User: My target is a PKD domain-containing protein from Helicobacter bilis: MEKGANNGFYTDFDTTILEIYATKSVIAIDEVIGFHIVTSIELVEVEWDFGDGEVSSQKDNILKSFSKEGSYNVRLKALVEVENKDYINDKSQDKFVMKEYFRDLEILVC

The starting design is a 77-residue minibinder: ESERERRRRKKEILIRSLLAFVRNLRRNGGIGDAAFVEFLRLIRKLAEVEDDSEEYRRILREILKLIRFANRQRQQQ

The two are predicted to dock like this:
């Protein structure tokens, strides 16, 4: 049995995918690039943090440029509604809870 | 929701996400026509096979391998 090859790894089953991409990772100042999410789960809400003070809540069609040289860590925070495991033993709790997932990539601006 | 229904829903979401990704990548000049056609061919095949089959997993691994390869090459420039 082969494990660990899935970049969208979670403790869930093999069909769970959550990955992010930039169309280019080494760019010039003011060069416009795109950011994308490839996923098999329903995202209730997202937040992109581009590492330069700018954020976005868009799930797709992200076009972005950087005005200063540097290395930027771009982070996606994704909110997913999952079943609350504690609900089975405590019915006063909500049946579903929100869980946050994070993905990172780096952009080098020269 | 049954296990089968959960897998089917995940498959639908994934295919929609892959189509959006490939369309955007082509629009932004990230892939050429040949790569675009090959991505679409694989996504279409993925949609047509059972989500618990070995063929599904094989096709999915191929798609993800292509995506990781493209991303890796850009980071190395």
């Amino acid at each position: 049995m082969e494990k660990g090859a899935n970049n969208g790894f979670y403790t869930d089953f093999d069909t769970t995918i959550l990955e992010i991409y930039a169309t280019k990772s080494v760019i010039a100042i003011d060069e416009v690039i795109g950011f994308h999410i490839v996923t098999s789960i329903e995202l209730v809400e997202v937040e992109w943090d581009f590492g330069d003070g700018e954020v976005s809540s868009q799930k797709d069609n992200i076009l972005k440029s950087f005005s200063k040289e540097g290395s930027y860590n771009v982070r996606l925070k994704a909110l997913v509604e999952v079943e609350n495991k504690d609900y089975i033993n405590d019915k006063s709790q909500d049946k579903f809870v929100m869980k946050e997932y994070f993905r990172d990539l780096e952009i080098l601006v020269c | 929701e049954s296990e089968r229904e959960r897998r089917r829903r995940k498959k639908e979401i994934l295919i929609r996400s892959l189509l959006a990704f490939v369309r955007n990548l082509r629009r932004n000049g990230g892939i050429g026509d040949a790569a675009f056609v090959e991505f679409l061919r694989l996504i279409r095949k993925l949609a047509e096979v059972e989500d618990d089959s070995e063929e599904y997993r094989r096709i999915l691994r191929e798609i993800l391998k292509l995506i990781r390869f493209a991303n890796r090459q850009r980071q190395q420039q």

How does it sit?

Reply: Binder helix 1 lies along target residues H36 to E42, while helix 3 and the following loop reach target E19 to S25. All structures and binding effects here are computed, so however plausible, they remain unmeasured.

User: Binder R9, in helix 1, grazes target E42. Is R9->V a gain, loss, or wash?

Reply: A large predicted loss. The variant has no reliable placement, which so marginal a contact doesn't explain.

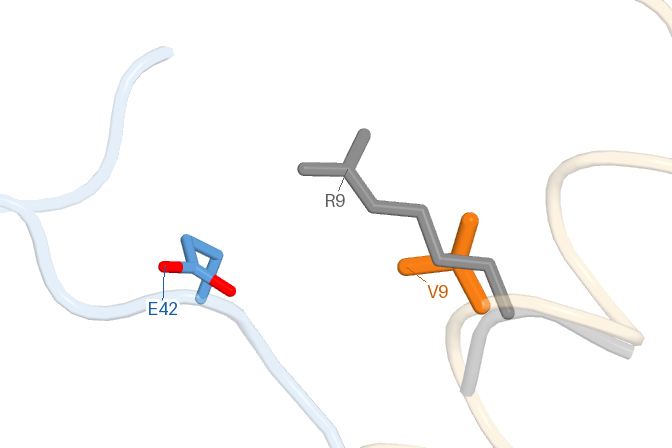
R9->V near target E42, overlaid on the earlier pose, with the old side chain gray, the new orange and target residues blue. Here and below, any dashes link polar atoms that lie close in one sampled model; the text follows the consensus of the predictions, so the two can differ.

User: Binder N24 in helix 1 touches target H36, N71 in helix 3 skims target Y21 and A22, and loop residue Q75 meets target S25. Does N24->F + N71->E + Q75->S undermine the starting design?

Reply: No, it improves predicted binding and becomes the working design. F24 covers target T23, G34 and H36, S75 hydrogen-bonds to the target's S25 backbone, and E71 stays peripheral. Binder R68 also gains packing against target Y21. Broader aromatic contact may help, but no substitution earns the credit alone.

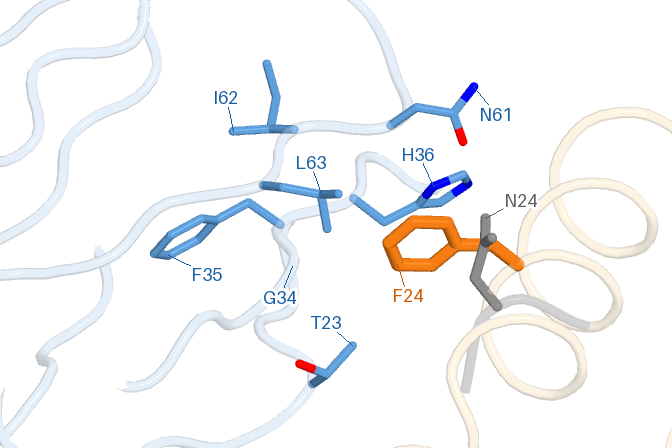
N24->F among target T23, G34, H36 and L63.

User: In helix 1, binder R6 forms a salt bridge with target E83 and R7 touches target T15; binder E71 brushes target A22 and S25. Which binds more tightly in prediction, R6->M + R7->I + E71->A or the working design?

Reply: The working design, by far. No dependable pose emerges, possibly because the salt bridge goes, though the substitutions can't be separated.

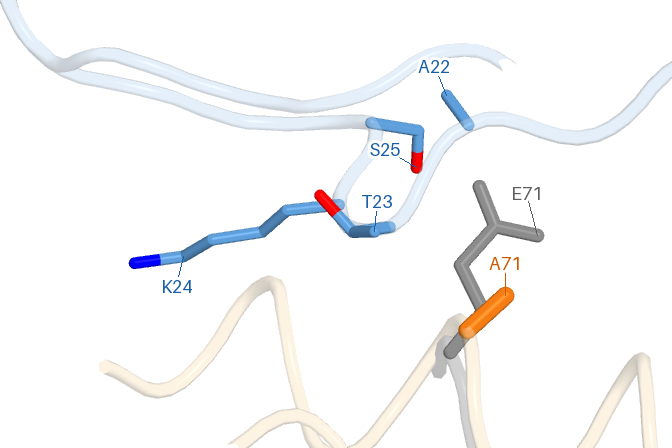
E71->A near target A22 to S25, overlaid on the earlier pose.

User: Binder loop residue R74 grazes target T23 and K24. Quick check on R74->Q: gain, loss, or wash?

Reply: A predicted wash, so R74 stays. Glutamine touches the same residues just as lightly, suggesting this side chain contributes little.

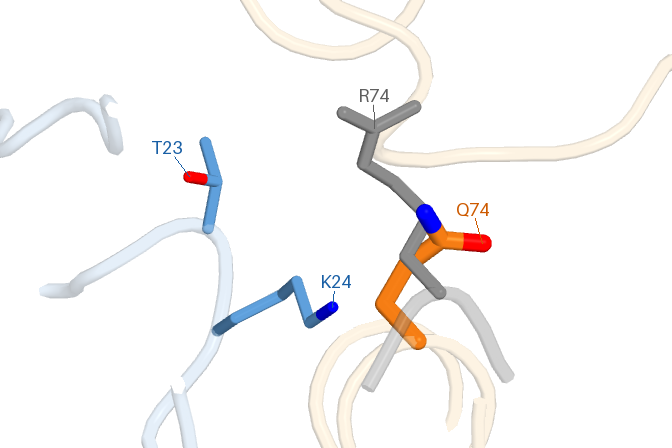
R74->Q beside target T23 and K24.

User: Binder L14, in helix 1, rests against target I17 and S40, while binder E71 and R74 are peripheral. Does L14->N + E71->L + R74->P undermine the working design?

Reply: Yes, severely: no credible complex is predicted. Asparagine may spoil a hydrophobic contact, or proline may constrain the loop.

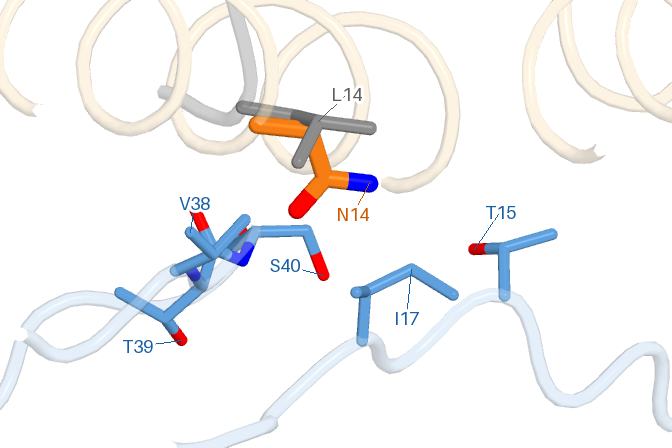
L14->N near target I17 and S40, overlaid on the earlier pose.

User: Binder I67, in helix 3, leans on target Y21. How does I67->F compare with the working design?

Reply: The variant is predicted to bind more tightly and is carried forward. F67 still meets target Y21, where ring-against-ring packing plausibly fits better. Binder R68 gains a hydrogen bond to the target's I20 backbone, and binder S75 reaches target V26.

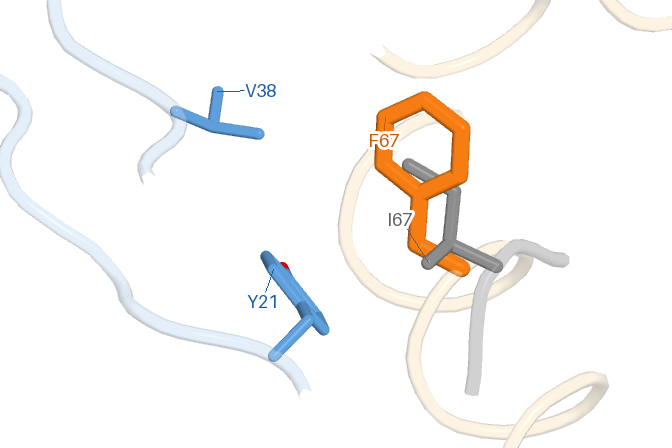
I67->F beside target Y21 and V38.

User: Binder L25, in helix 1, contacts target T23. Is L25->M a gain, loss, or wash?

Reply: A heavy computed loss, with no trustworthy pose. Longer, more flexible methionine may fit poorly where branched leucine sits.

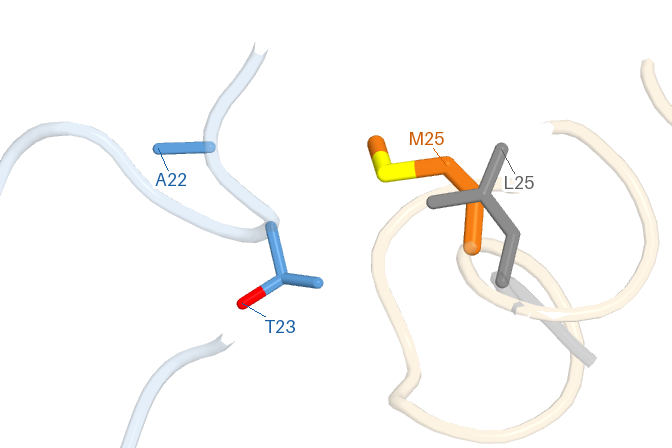
L25->M beside target A22 and T23.

User: Binder R68, in helix 3, pairs with target E19 and contacts target I20 and Y21. Does R68->N undermine that?

Reply: Yes, predicted binding weakens. N68 makes no lasting contact, probably for lack of reach, and binder S75 loses target V26.

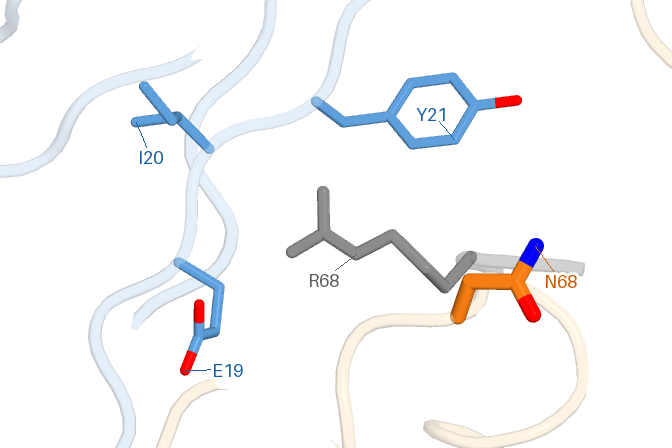
R68->N beside target E19, I20 and Y21.

User: Compare R68->E, which replaces the same salt-bridging arginine, with the working design. Which is favored?

Reply: The predictions strongly favor the working design. The variant finds no convincing placement; glutamate probably forfeits arginine's contacts and also repels target E19.

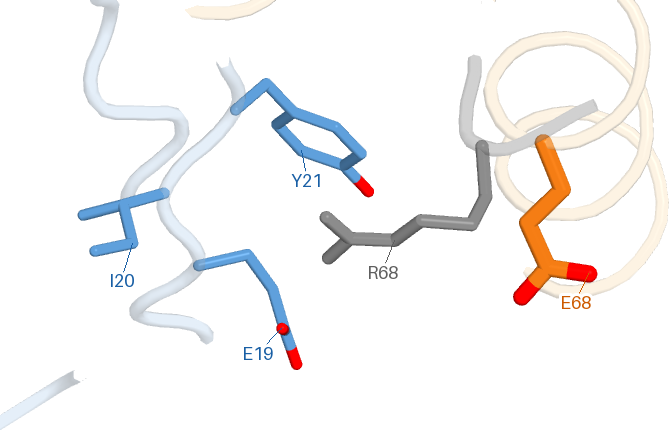
R68->E near target E19 to Y21, overlaid on the earlier pose.

User: Binder L14 touches target I17 and S40, its helix neighbor L18 touches target V38, and binder F67 meets target Y21. Is L14->Y + L18->M + F67->I a gain, loss, or wash?

Reply: A large predicted loss. Y14 and M18 keep those partners, with Y14 adding target V38, but I67 disengages. Binder L60 loses target I17, and R68 loses its bonds to target E19 and I20. Together, the substitutions may displace helix 3.

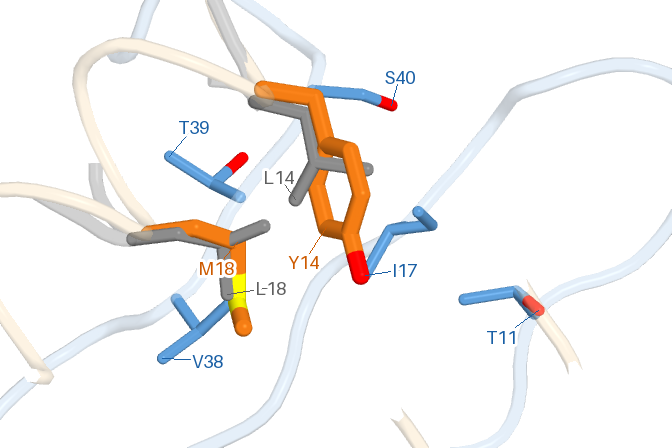
L14->Y + L18->M among target I17, V38 and S40.

User: Does F67->L alone undermine the binder's packing against target Y21?

Reply: Modelled binding does fall. L67 still touches that tyrosine, but with both leucine and isoleucine trailing phenylalanine, an aromatic face seems the better match.

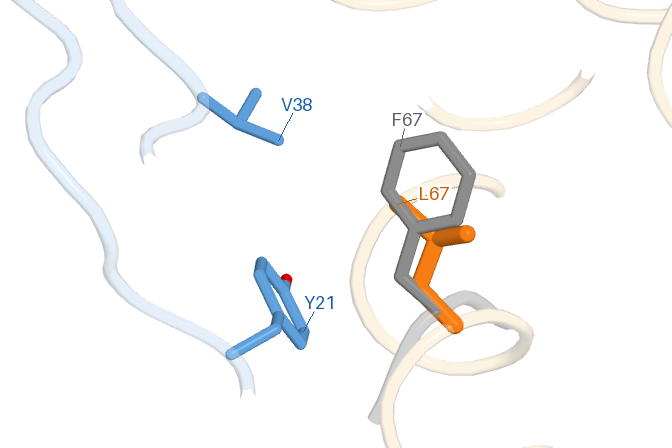
F67->L beside target Y21 and V38.

User: Binder S75 hydrogen-bonds to target S25, backbone included, and touches target V26. Which fares better, S75->D or the working design?

Reply: The working design, by a wide computed margin. D75 keeps a bond to target S25 but loses the backbone bond and the V26 contact. Binder F24 also loses target L63, and E71 loses target A22. Small, neutral serine probably nestles closer.

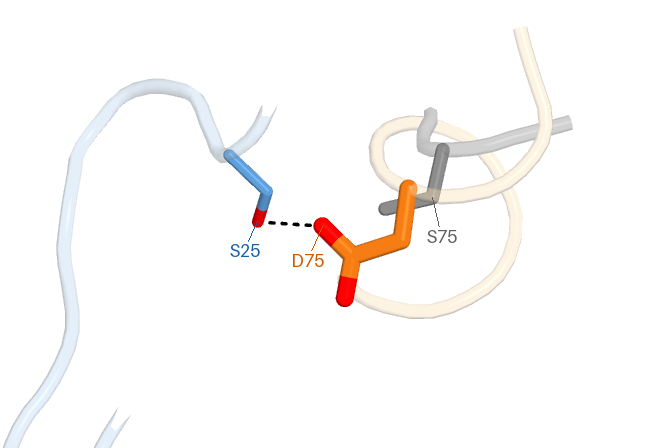
S75->D beside target S25, with the old binder overlaid on the new pose.

User: Binder loop residue G29 has no stable target contact. Quick check on G29->T: gain, loss, or wash?

Reply: A steep predicted loss, without a reliable pose. Contacts don't explain it; perhaps the loop needs glycine's backbone freedom.

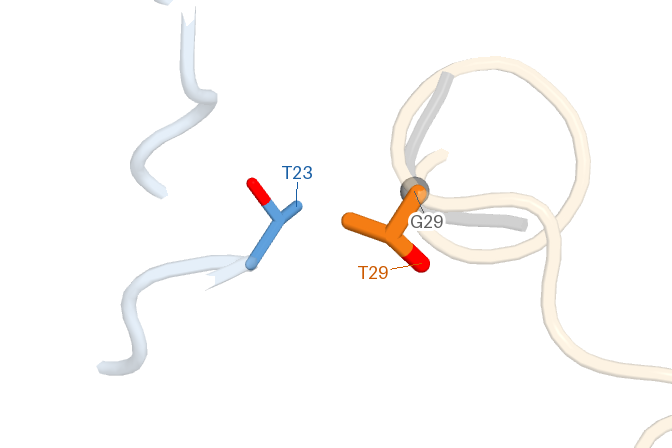
G29->T near target T23, overlaid on the earlier pose.

User: Binder K10, in helix 1, forms a salt bridge with target D14 and a hydrogen bond with target T16. Does K10->L undermine the working design?

Reply: Yes, badly, with no convincing complex predicted. Leucine can make neither bond, which likely removes a polar anchor.

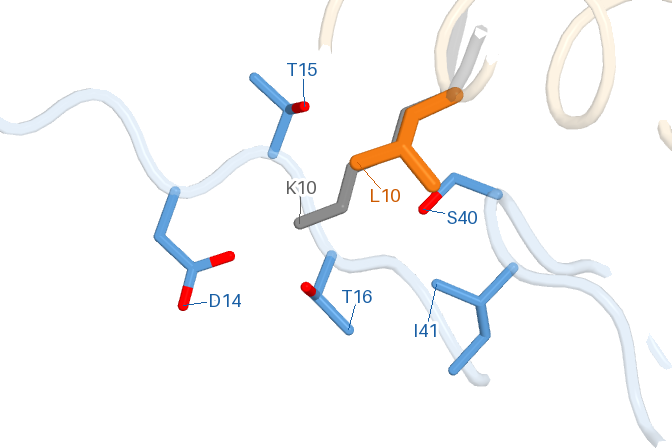
K10->L near target D14 and T16, overlaid on the earlier pose.

User: Binder I13, in helix 1, lies against target S40 and I41. Which is expected to bind more tightly, I13->N or the working design?

Reply: The variant, by a large margin, and it becomes the working design. N13 stays against target S40 and hydrogen-bonds to its backbone, plausibly satisfying a polar group that isoleucine can't. Binder E71 gains packing on target S25, although R68 loses its salt bridge to target E19 and S75 loses target V26.

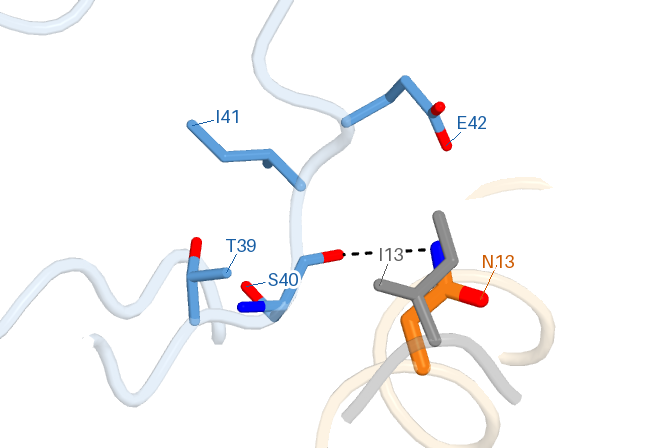
I13->N beside target T39 to E42.

User: Binder K10 holds target D14 and T16, S17 in helix 1 bonds to the target backbone at I37 and T39, and binder R74 is now unengaged. Is K10->Y + S17->T + R74->A a gain, loss, or wash?

Reply: A large predicted loss. Y10 moves to target S40 and I41, T17 bonds to target H36 and T39, and A74 meets target K24. Binder L14 gains target T39, but L64 and E71 lose hydrogen bonds to target Y21 and A22. The interface seems to shift, with no single substitution clearly responsible.

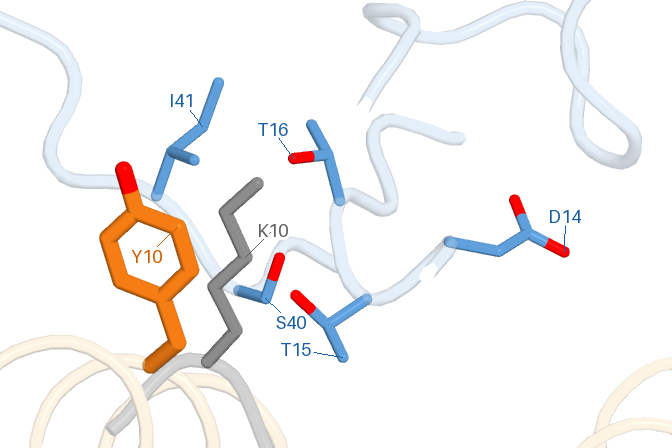
K10->Y among target D14, T16, S40 and I41.

User: Binder A70, in helix 3, skims target T23. Does A70->Y undermine the working design?

Reply: No, it keeps pace in the predictions, but isn't adopted. Y70 also only skims that threonine, so its ring apparently adds little. Binder L64 loses its bond to target Y21, and binder E3 approaches the like-charged target D12.

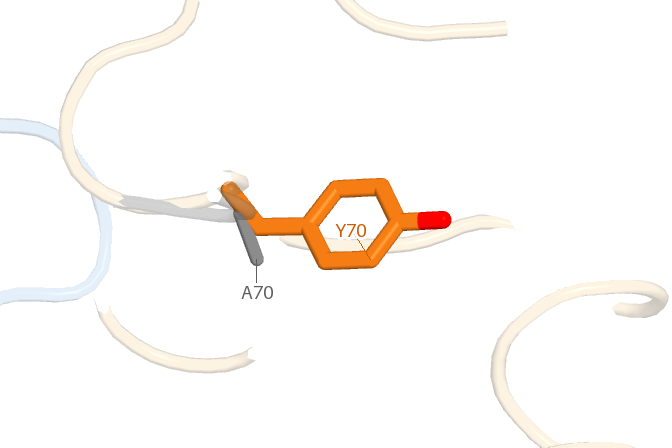
A70->Y, with no target residue close enough to draw.

User: Which design is best overall?

Reply: The one carrying I13->N + N24->F + I67->F + N71->E + Q75->S, predicted to bind far better than the start: ESERERRRRKKENLIRSLLAFVRFLRRNGGIGDAAFVEFLRLIRKLAEVEDDSEEYRRILREILKLFRFAERQRSQQ

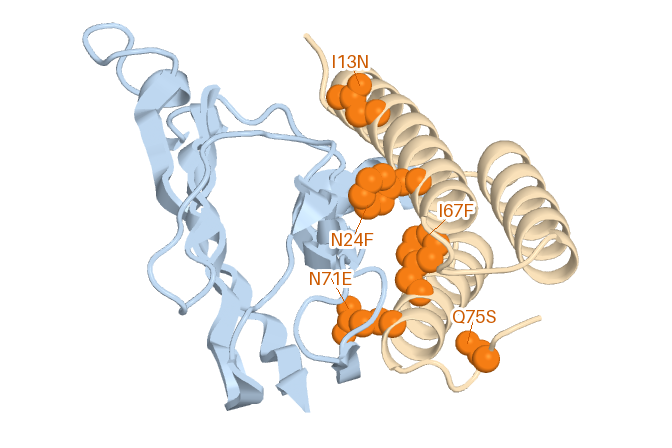
The final complex, target pale blue and binder pale orange, with substituted side chains as orange spheres.

User: What does this target want from a binder?

Reply: The predictions favor hydrophobic packing framed by hydrogen bonds, often to the target's backbone. In helix 1, binder L14, F21, F24 and L25 supply the packing. Positive K10 and R6 meet target D14 and E83, while small, polar N13 and S17 bond to the backbone along target I37 to S40.

Further along, they favor aromatic F67 against target Y21, long R68 reaching target I20, and small S75 near target S25, with binder E71 bonding to the target's A22 backbone.

They disfavor leucine at binder position 10, methionine at 25, threonine for the loop glycine at 29, aliphatic residues at 67, asparagine at 68, and acids at 68 or 75. The single substitutions tried at 70 and 74 make little predicted difference.